The target is a thioredoxin-dependent peroxiredoxin from Betaproteobacteria.

Target sequence: MLKAGQAAPMFVLPDADMELIDIAHFQGRNSLILFFYPRDGAPCCTLQATDFSDHEDEFARLDCQIFGISRDDCLKHAEFRDEHGISVRLLSDEEGVACRQYGVWQAREVNGVRKYGIVRSTFVIDKQGVLRLALYGVNAKGHALEMLRVVKELNS

Starting binder: SEELEKRMKEAIEEYDERLKELVEKVDEIDARKFRREALKLYKEIMDKSGFDKATRDELFAVFLEKQRAALAEFEEKEEELERRRRR

This is the structural model for those sequences.
Amino acid sequence: MLKAGQAAPMFVLPDADMELIDIAHFQGRNSLILFFYPRDGAPCCTLQATDFSDHEDEFARLDCQIFGISRDDCLKHAEFRDEHGISVRLLSDEEGVACRQYGVWQAREVNGVRKYGIVRSTFVIDKQGVLRLALYGVNAKGHALEMLRVVKELNS
Amino acid sequence: SEELEKRMKEAIEEYDERLKELVEKVDEIDARKFRREALKLYKEIMDKSGFDKATRDELFAVFLEKQRAALAEFEEKEEELERRRRR
């Protein structure tokens, strides 16, 4: 699991339009919010993504870019985006590389069966590429506003 | 292998031809729908071809480049069609 103060792992992933997004490209200009979520279309994932999208302009005014990451492919991301009016960029980590780098791909026991999945987690990375916050197992409700407060404090 | 290279070429040619068909739908769909259909086409071709990951990663850049070119052509025709309708 990652800790605040370390260099954030960098990666390149395609978005819903197959555009390759290199998150290292934003160093020097933007802080980043990365939110990892279990899958497109689930109710809590939809709430989280739409809440971040509703506040995207406020984050942009603070020089903060927001990316949602799951293991869904680009087509599922495009359908999810269009169905729900999601404006934040959704990145496809089909192979789970970024998920493993961030320690969000974890085993859980469900009814006595071991299952792997993404633990809903959010990371705040400053303009120097340093991890300022690492939250594992977050609740989707009210989360975008909590992160907006965190980013405002980083800018003050 | 030569057999793999032939299969890759056939996939690229199929994508290119079907993208040209999508470009001609400029008075039926918009650019957002074009991008979604191009993504569906990419997934269809990759799924039916059975390529391994290394091959799909290699083809990703090629298919993206062709999608971008086709989208640019689509948007050009869309703009021209709008100009004619305003007159």

All structures and binding effects here are computed, and only experiments could confirm them.

## Variant 1: position 36

The swap is R to Q at position 36, in binder helix 2, where arginine forms a salt bridge with target D82. Predicted affinity decreases. The variant cannot be placed reliably, perhaps because neutral glutamine gives up the charge pairing.

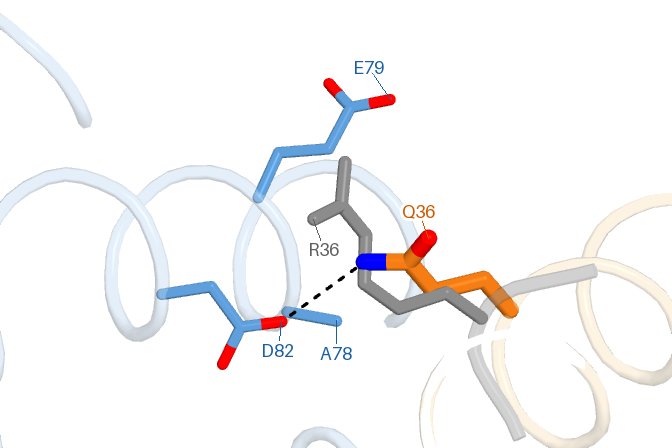
R to Q at position 36 near target A78, E79 and D82, with the old side chain gray, the new one orange and target residues blue. Throughout, dashed lines are the polar contacts of just the one model drawn; the text counts only contacts that most of the models share.

## Variant 2: positions 39, 64 and 68

The swaps are L to G at position 39, L to Y at 64 and R to L at 68. L39 lies against target M18, C74 and L75, L64 meets M18, and R68 pairs with E19. The variant is predicted to bind worse. Its placement is uncertain, and lost packing or lost charge could each contribute.

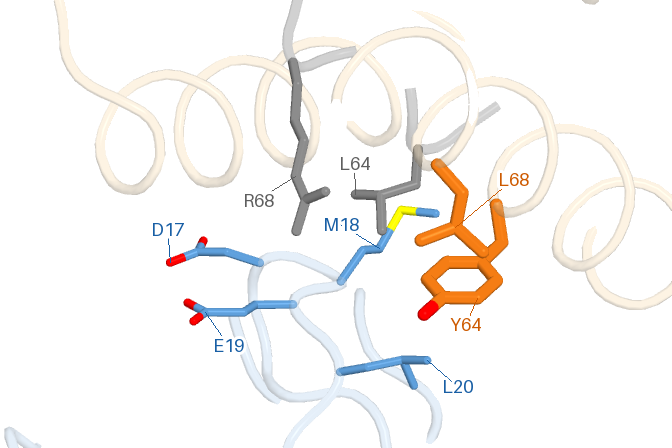
L to Y at position 64 and R to L at 68, beside target D17, M18, E19 and L20.

## Variant 3: positions 43, 53 and 68

This variant combines K to R at position 43, K to S at 53 and R to F at 68. The old residues contact target D73 and L75, E95, and E19, respectively. It ranks lower, with no dependable binding arrangement. Removing two positive charges near target acids is a plausible cause.

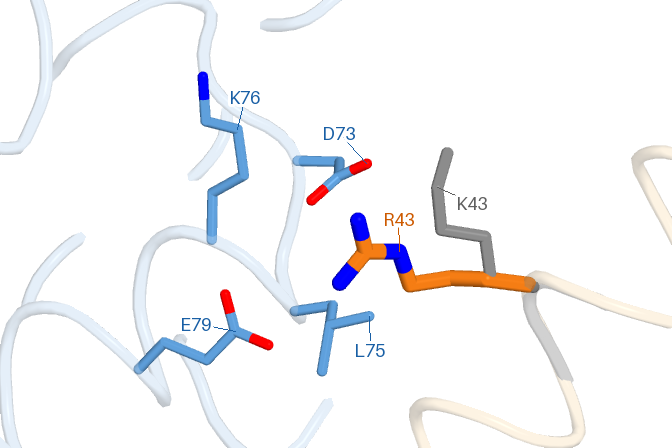
K to R at position 43, overlaid on the earlier pose, near target D73, L75, K76 and E79.

## Variant 4: position 35

The swap is R to E at position 35, where the helix 2 arginine grazes target D17. It is predicted to be deleterious. The geometry is unresolved, but glutamate may be repelled by D17.

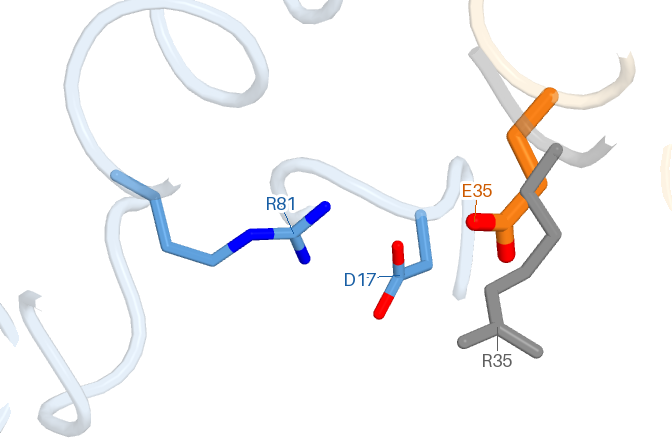
R to E at position 35, near target D17 and R81.

## Variant 5: positions 32, 35 and 64

The swaps are R to Y at position 32, R to M at 35 and L to I at 64. The originals touch target D82, D17 (lightly) and M18, respectively. The modelled interface deteriorates. No clear pose emerges, and the three effects cannot be separated.

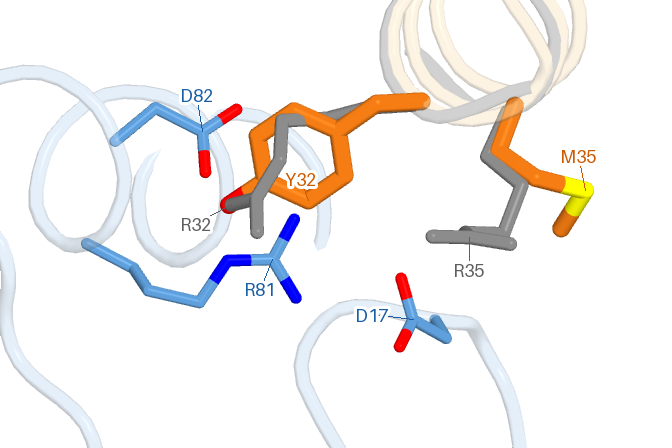
R to Y at position 32 and R to M at 35, overlaid on the earlier pose, near target D17, R81 and D82.

## Variant 6: positions 32, 43 and 64

Here the swaps are R to E at position 32, K to W at 43 and L to V at 64. R32 rests on target D82, K43 pairs with D73 and touches L75, and L64 meets M18. Predicted affinity decreases. The pose is uncertain, though an acid near D82 and the loss of D73's partner could both hurt.

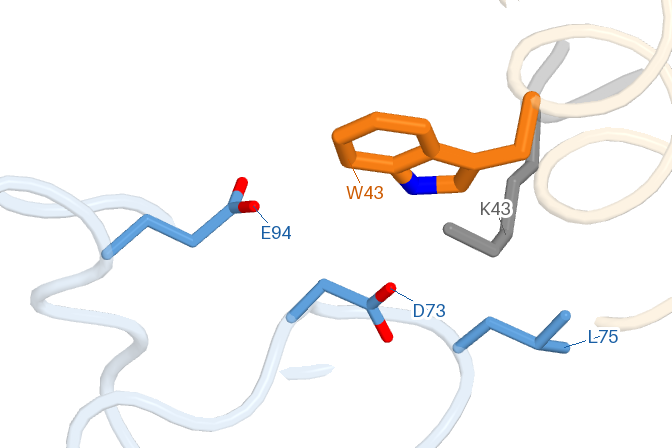
K to W at position 43, overlaid on the earlier pose, near target D73, L75 and E94.

## Variant 7: position 64

The swap is L to D at position 64, whose leucine reaches from helix 3 to target M18. The variant ranks lower and has no reliable placement. Aspartate probably suits neither the nonpolar M18 nor its acidic neighbours, D17 and E19.

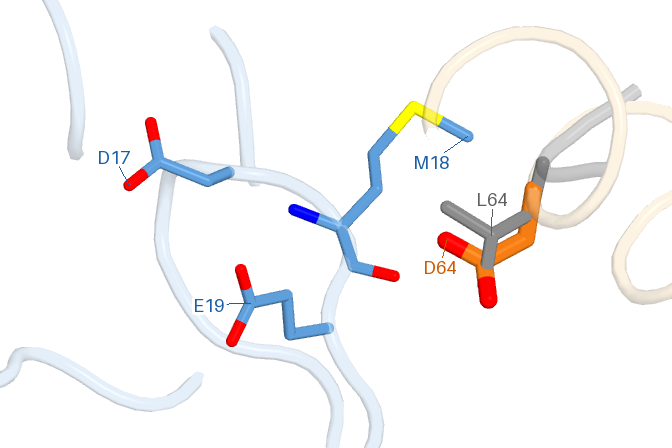
L to D at position 64, beside target D17, M18 and E19.

## Variant 8: position 32

The swap is R to P at position 32, where the helix 2 arginine leans on target D82. This variant is predicted to bind better and becomes the current lead. Proline only brushes D82, so contacts do not explain the gain. Its ring may help by restricting the local backbone.

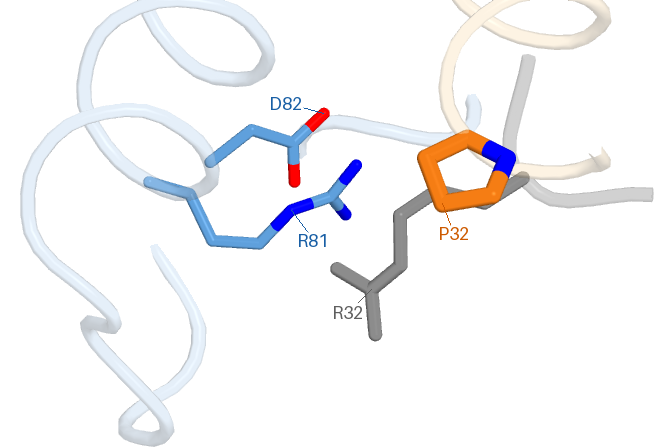
R to P at position 32, near target R81 and D82.

## Variant 9: positions 67 and 78

Both swaps are in helix 3: Q to Y at position 67 and E to D at 78. Q67 grazes target D17 and M18, while E78 makes no lasting contact. Predicted affinity decreases sharply. The pose is unresolved, but the bulky ring may lack room in this setting.

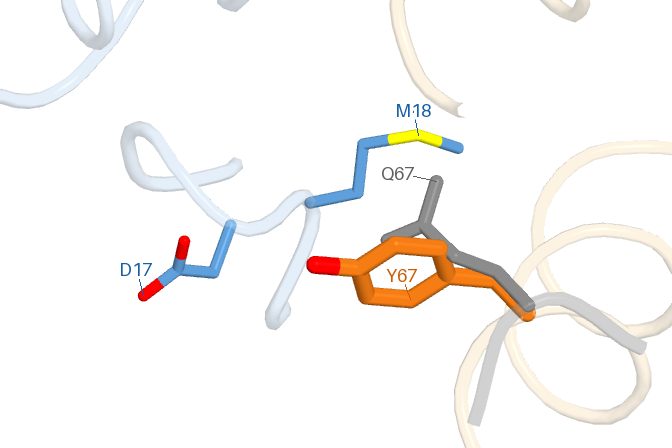
Q to Y at position 67, beside target D17 and M18.

## Variant 10: positions 42, 60 and 67

The swaps are Y to L at position 42, F to V at 60 and Q to N at 67. Y42 rests on target M18, F60 covers P14, M18 and L20, and Q67 skims D17 and M18. The variant ranks far below the current lead and cannot be placed with confidence. Losing two aromatic rings probably leaves the target's nonpolar patch poorly covered.

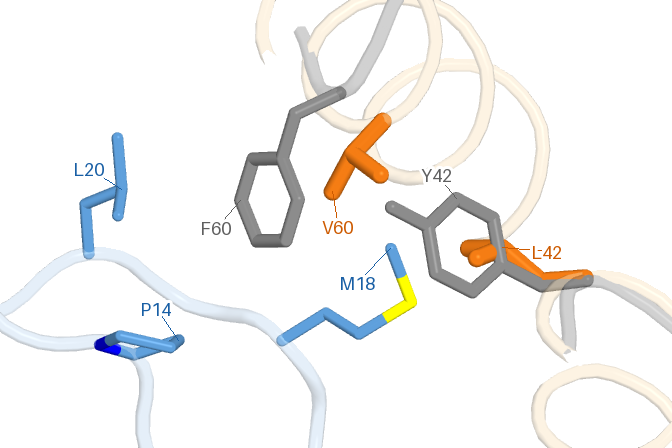
F to V at position 60 and Y to L at 42, overlaid on the earlier pose, near target P14, M18 and L20.

## Variant 11: position 44

The swap is E to D at position 44, a helix 2 site with no stable target contact. It is predicted to be neutral and is not kept. Aspartate preserves the charge and also stays clear of the target.

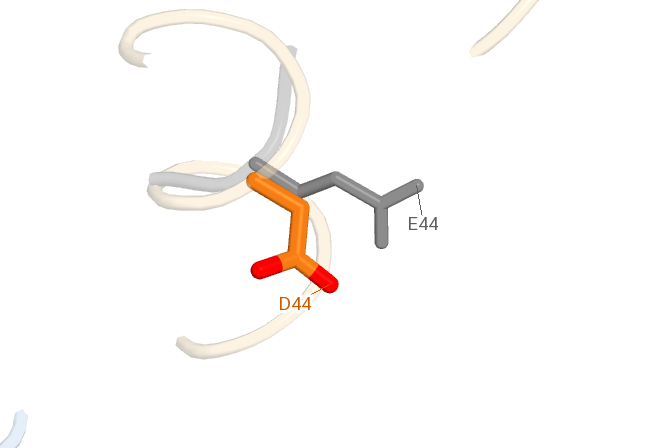
E to D at position 44, with no target residue close enough to draw.

## Variant 12: positions 13, 63 and 64

The swaps are E to K at position 13 (helix 1), F to M at 63 and L to G at 64. Of the old residues, only L64 steadily touches the target, at M18. The modelled interface improves greatly, and all three swaps enter the current lead.

K13 stays off the target, while M63 and G64 just brush M18. Binder Y15, L39 and F60 gain contacts with target M18, A16 and E19, respectively, and binder R68 loses its salt bridge to E19. Removing the side chain at 64, unlike the earlier swaps there, may let the binder settle closer, but no swap is isolated.

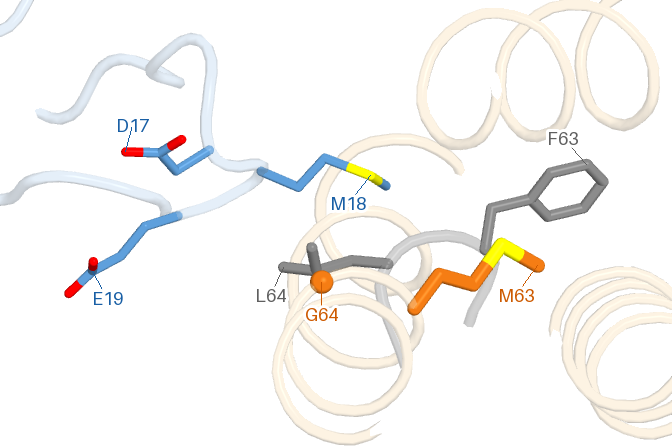
L to G at position 64 and F to M at 63, beside target D17, M18 and E19.

## Variant 13: position 78

The swap is E to D at position 78, which has no lasting target contact. Predicted affinity is essentially unchanged, and the current lead stays. Aspartate likewise makes no steady contact, which suggests that tyrosine caused the drop in variant 9, although the background has since changed.

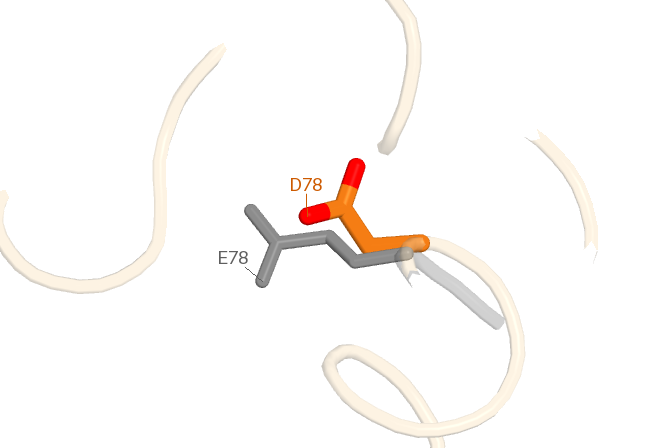
E to D at position 78, with no target residue close enough to draw.

## Variant 14: positions 36 and 38

The swaps are R to F at position 36 and A to D at 38. R36 now lies along target A78 and E79 and pairs with D82, while A38 grazes M18. The variant is predicted to bind much worse. Its pose is unreliable; the lost salt bridge and a new charge near M18 are both possible causes.

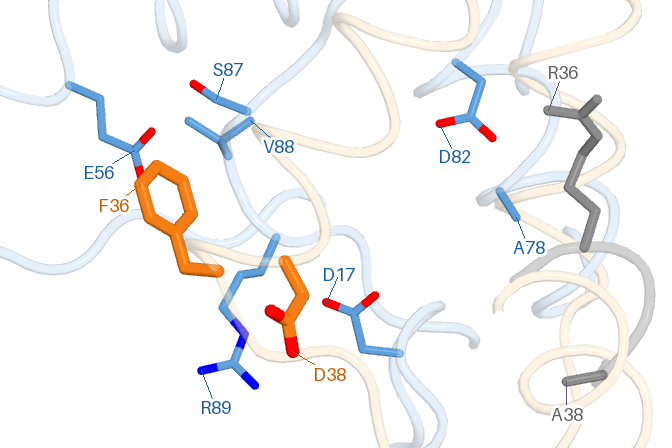
R to F at position 36 and A to D at 38, overlaid on the earlier pose, with target residues including D17, A78 and D82.

## Variant 15: positions 47 and 67

The swaps are D to E at position 47 and Q to Y at 67. D47 has no steady target contact, and Q67 now rests on target M18. Predicted affinity increases, and both swaps join the current lead.

E47 stays off the target, while Y67 spans D17 and M18. Binder R35 shifts its salt bridge from target D17 to D82, which binder R36 releases. Binder K43 and R68 gain contacts with target L75 and D17, respectively, and binder Y15 leaves M18. The contrast with variant 9 suggests that G64, one helical turn away, makes room for the ring, though other positions also differ.

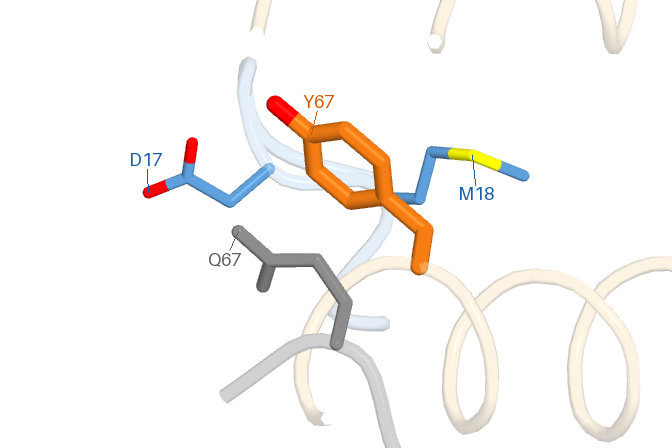
Q to Y at position 67, beside target D17 and M18.

## Variant 16: position 67

The swap is Y to H at position 67, where tyrosine covers target D17 and M18. The variant ranks lower and is dropped. Histidine touches the same residues, but its smaller, more polar ring may cover them less well. Binder R35 returns to target D17, R36 regains target D82, and P32 loses touch with D82.

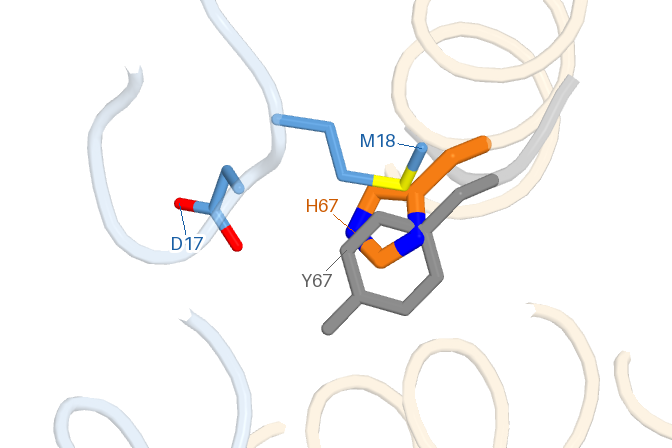
Y to H at position 67, beside target D17 and M18.

## Final design

The overall best is variant 15, which carries K13, P32, E47, M63, G64 and Y67. It ranks far above the starting binder, and its interface is predicted with confidence.

Final binder: SEELEKRMKEAIKEYDERLKELVEKVDEIDAPKFRREALKLYKEIMEKSGFDKATRDELFAVMGEKYRAALAEFEEKEEELERRRRR

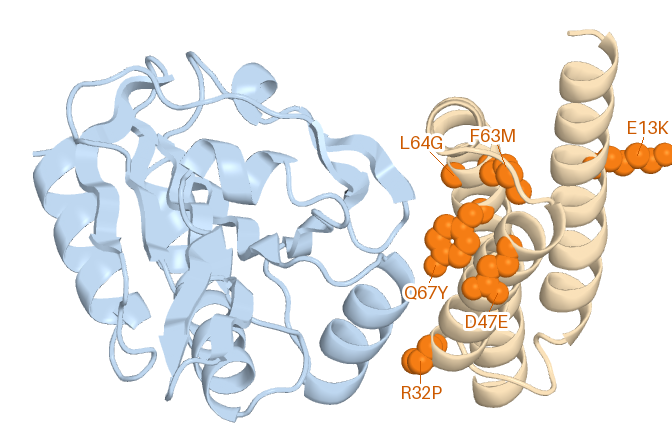
The final complex, with the target pale blue, the binder pale orange and side chains that differ from the start as orange spheres.

## What the target wants

The predictions favor nonpolar and aromatic cover around target M18. Binder L39, Y42, F60 and Y67 all meet it, with L39 extending to target C74 and L75, and F60 to P14, L20 and C74. Tyrosine is preferred to histidine at 67, but appears to need space nearby, such as glycine at 64 may provide. Proline is favored over arginine at 32.

Around this patch, the predictions favor long, positive side chains facing the target's acids. Binder R35 pairs with target D82 despite the nearby positive R81, and binder K43 pairs with D73. Binder R36 lies on target L75 and E79, K40 on L75, and K53 on E95. Binder R68 hydrogen-bonds to the target backbone at D17 and M18. Individual salt bridges can shift or vanish as the design improves.

The predictions argue against acids at binder positions 35 and 64 and against replacing R36. Shrinking L39, Y42 or F60 also looks risky, though it is tested only in combinations. Conservative swaps at 44 and 78, away from the target, make little predicted difference.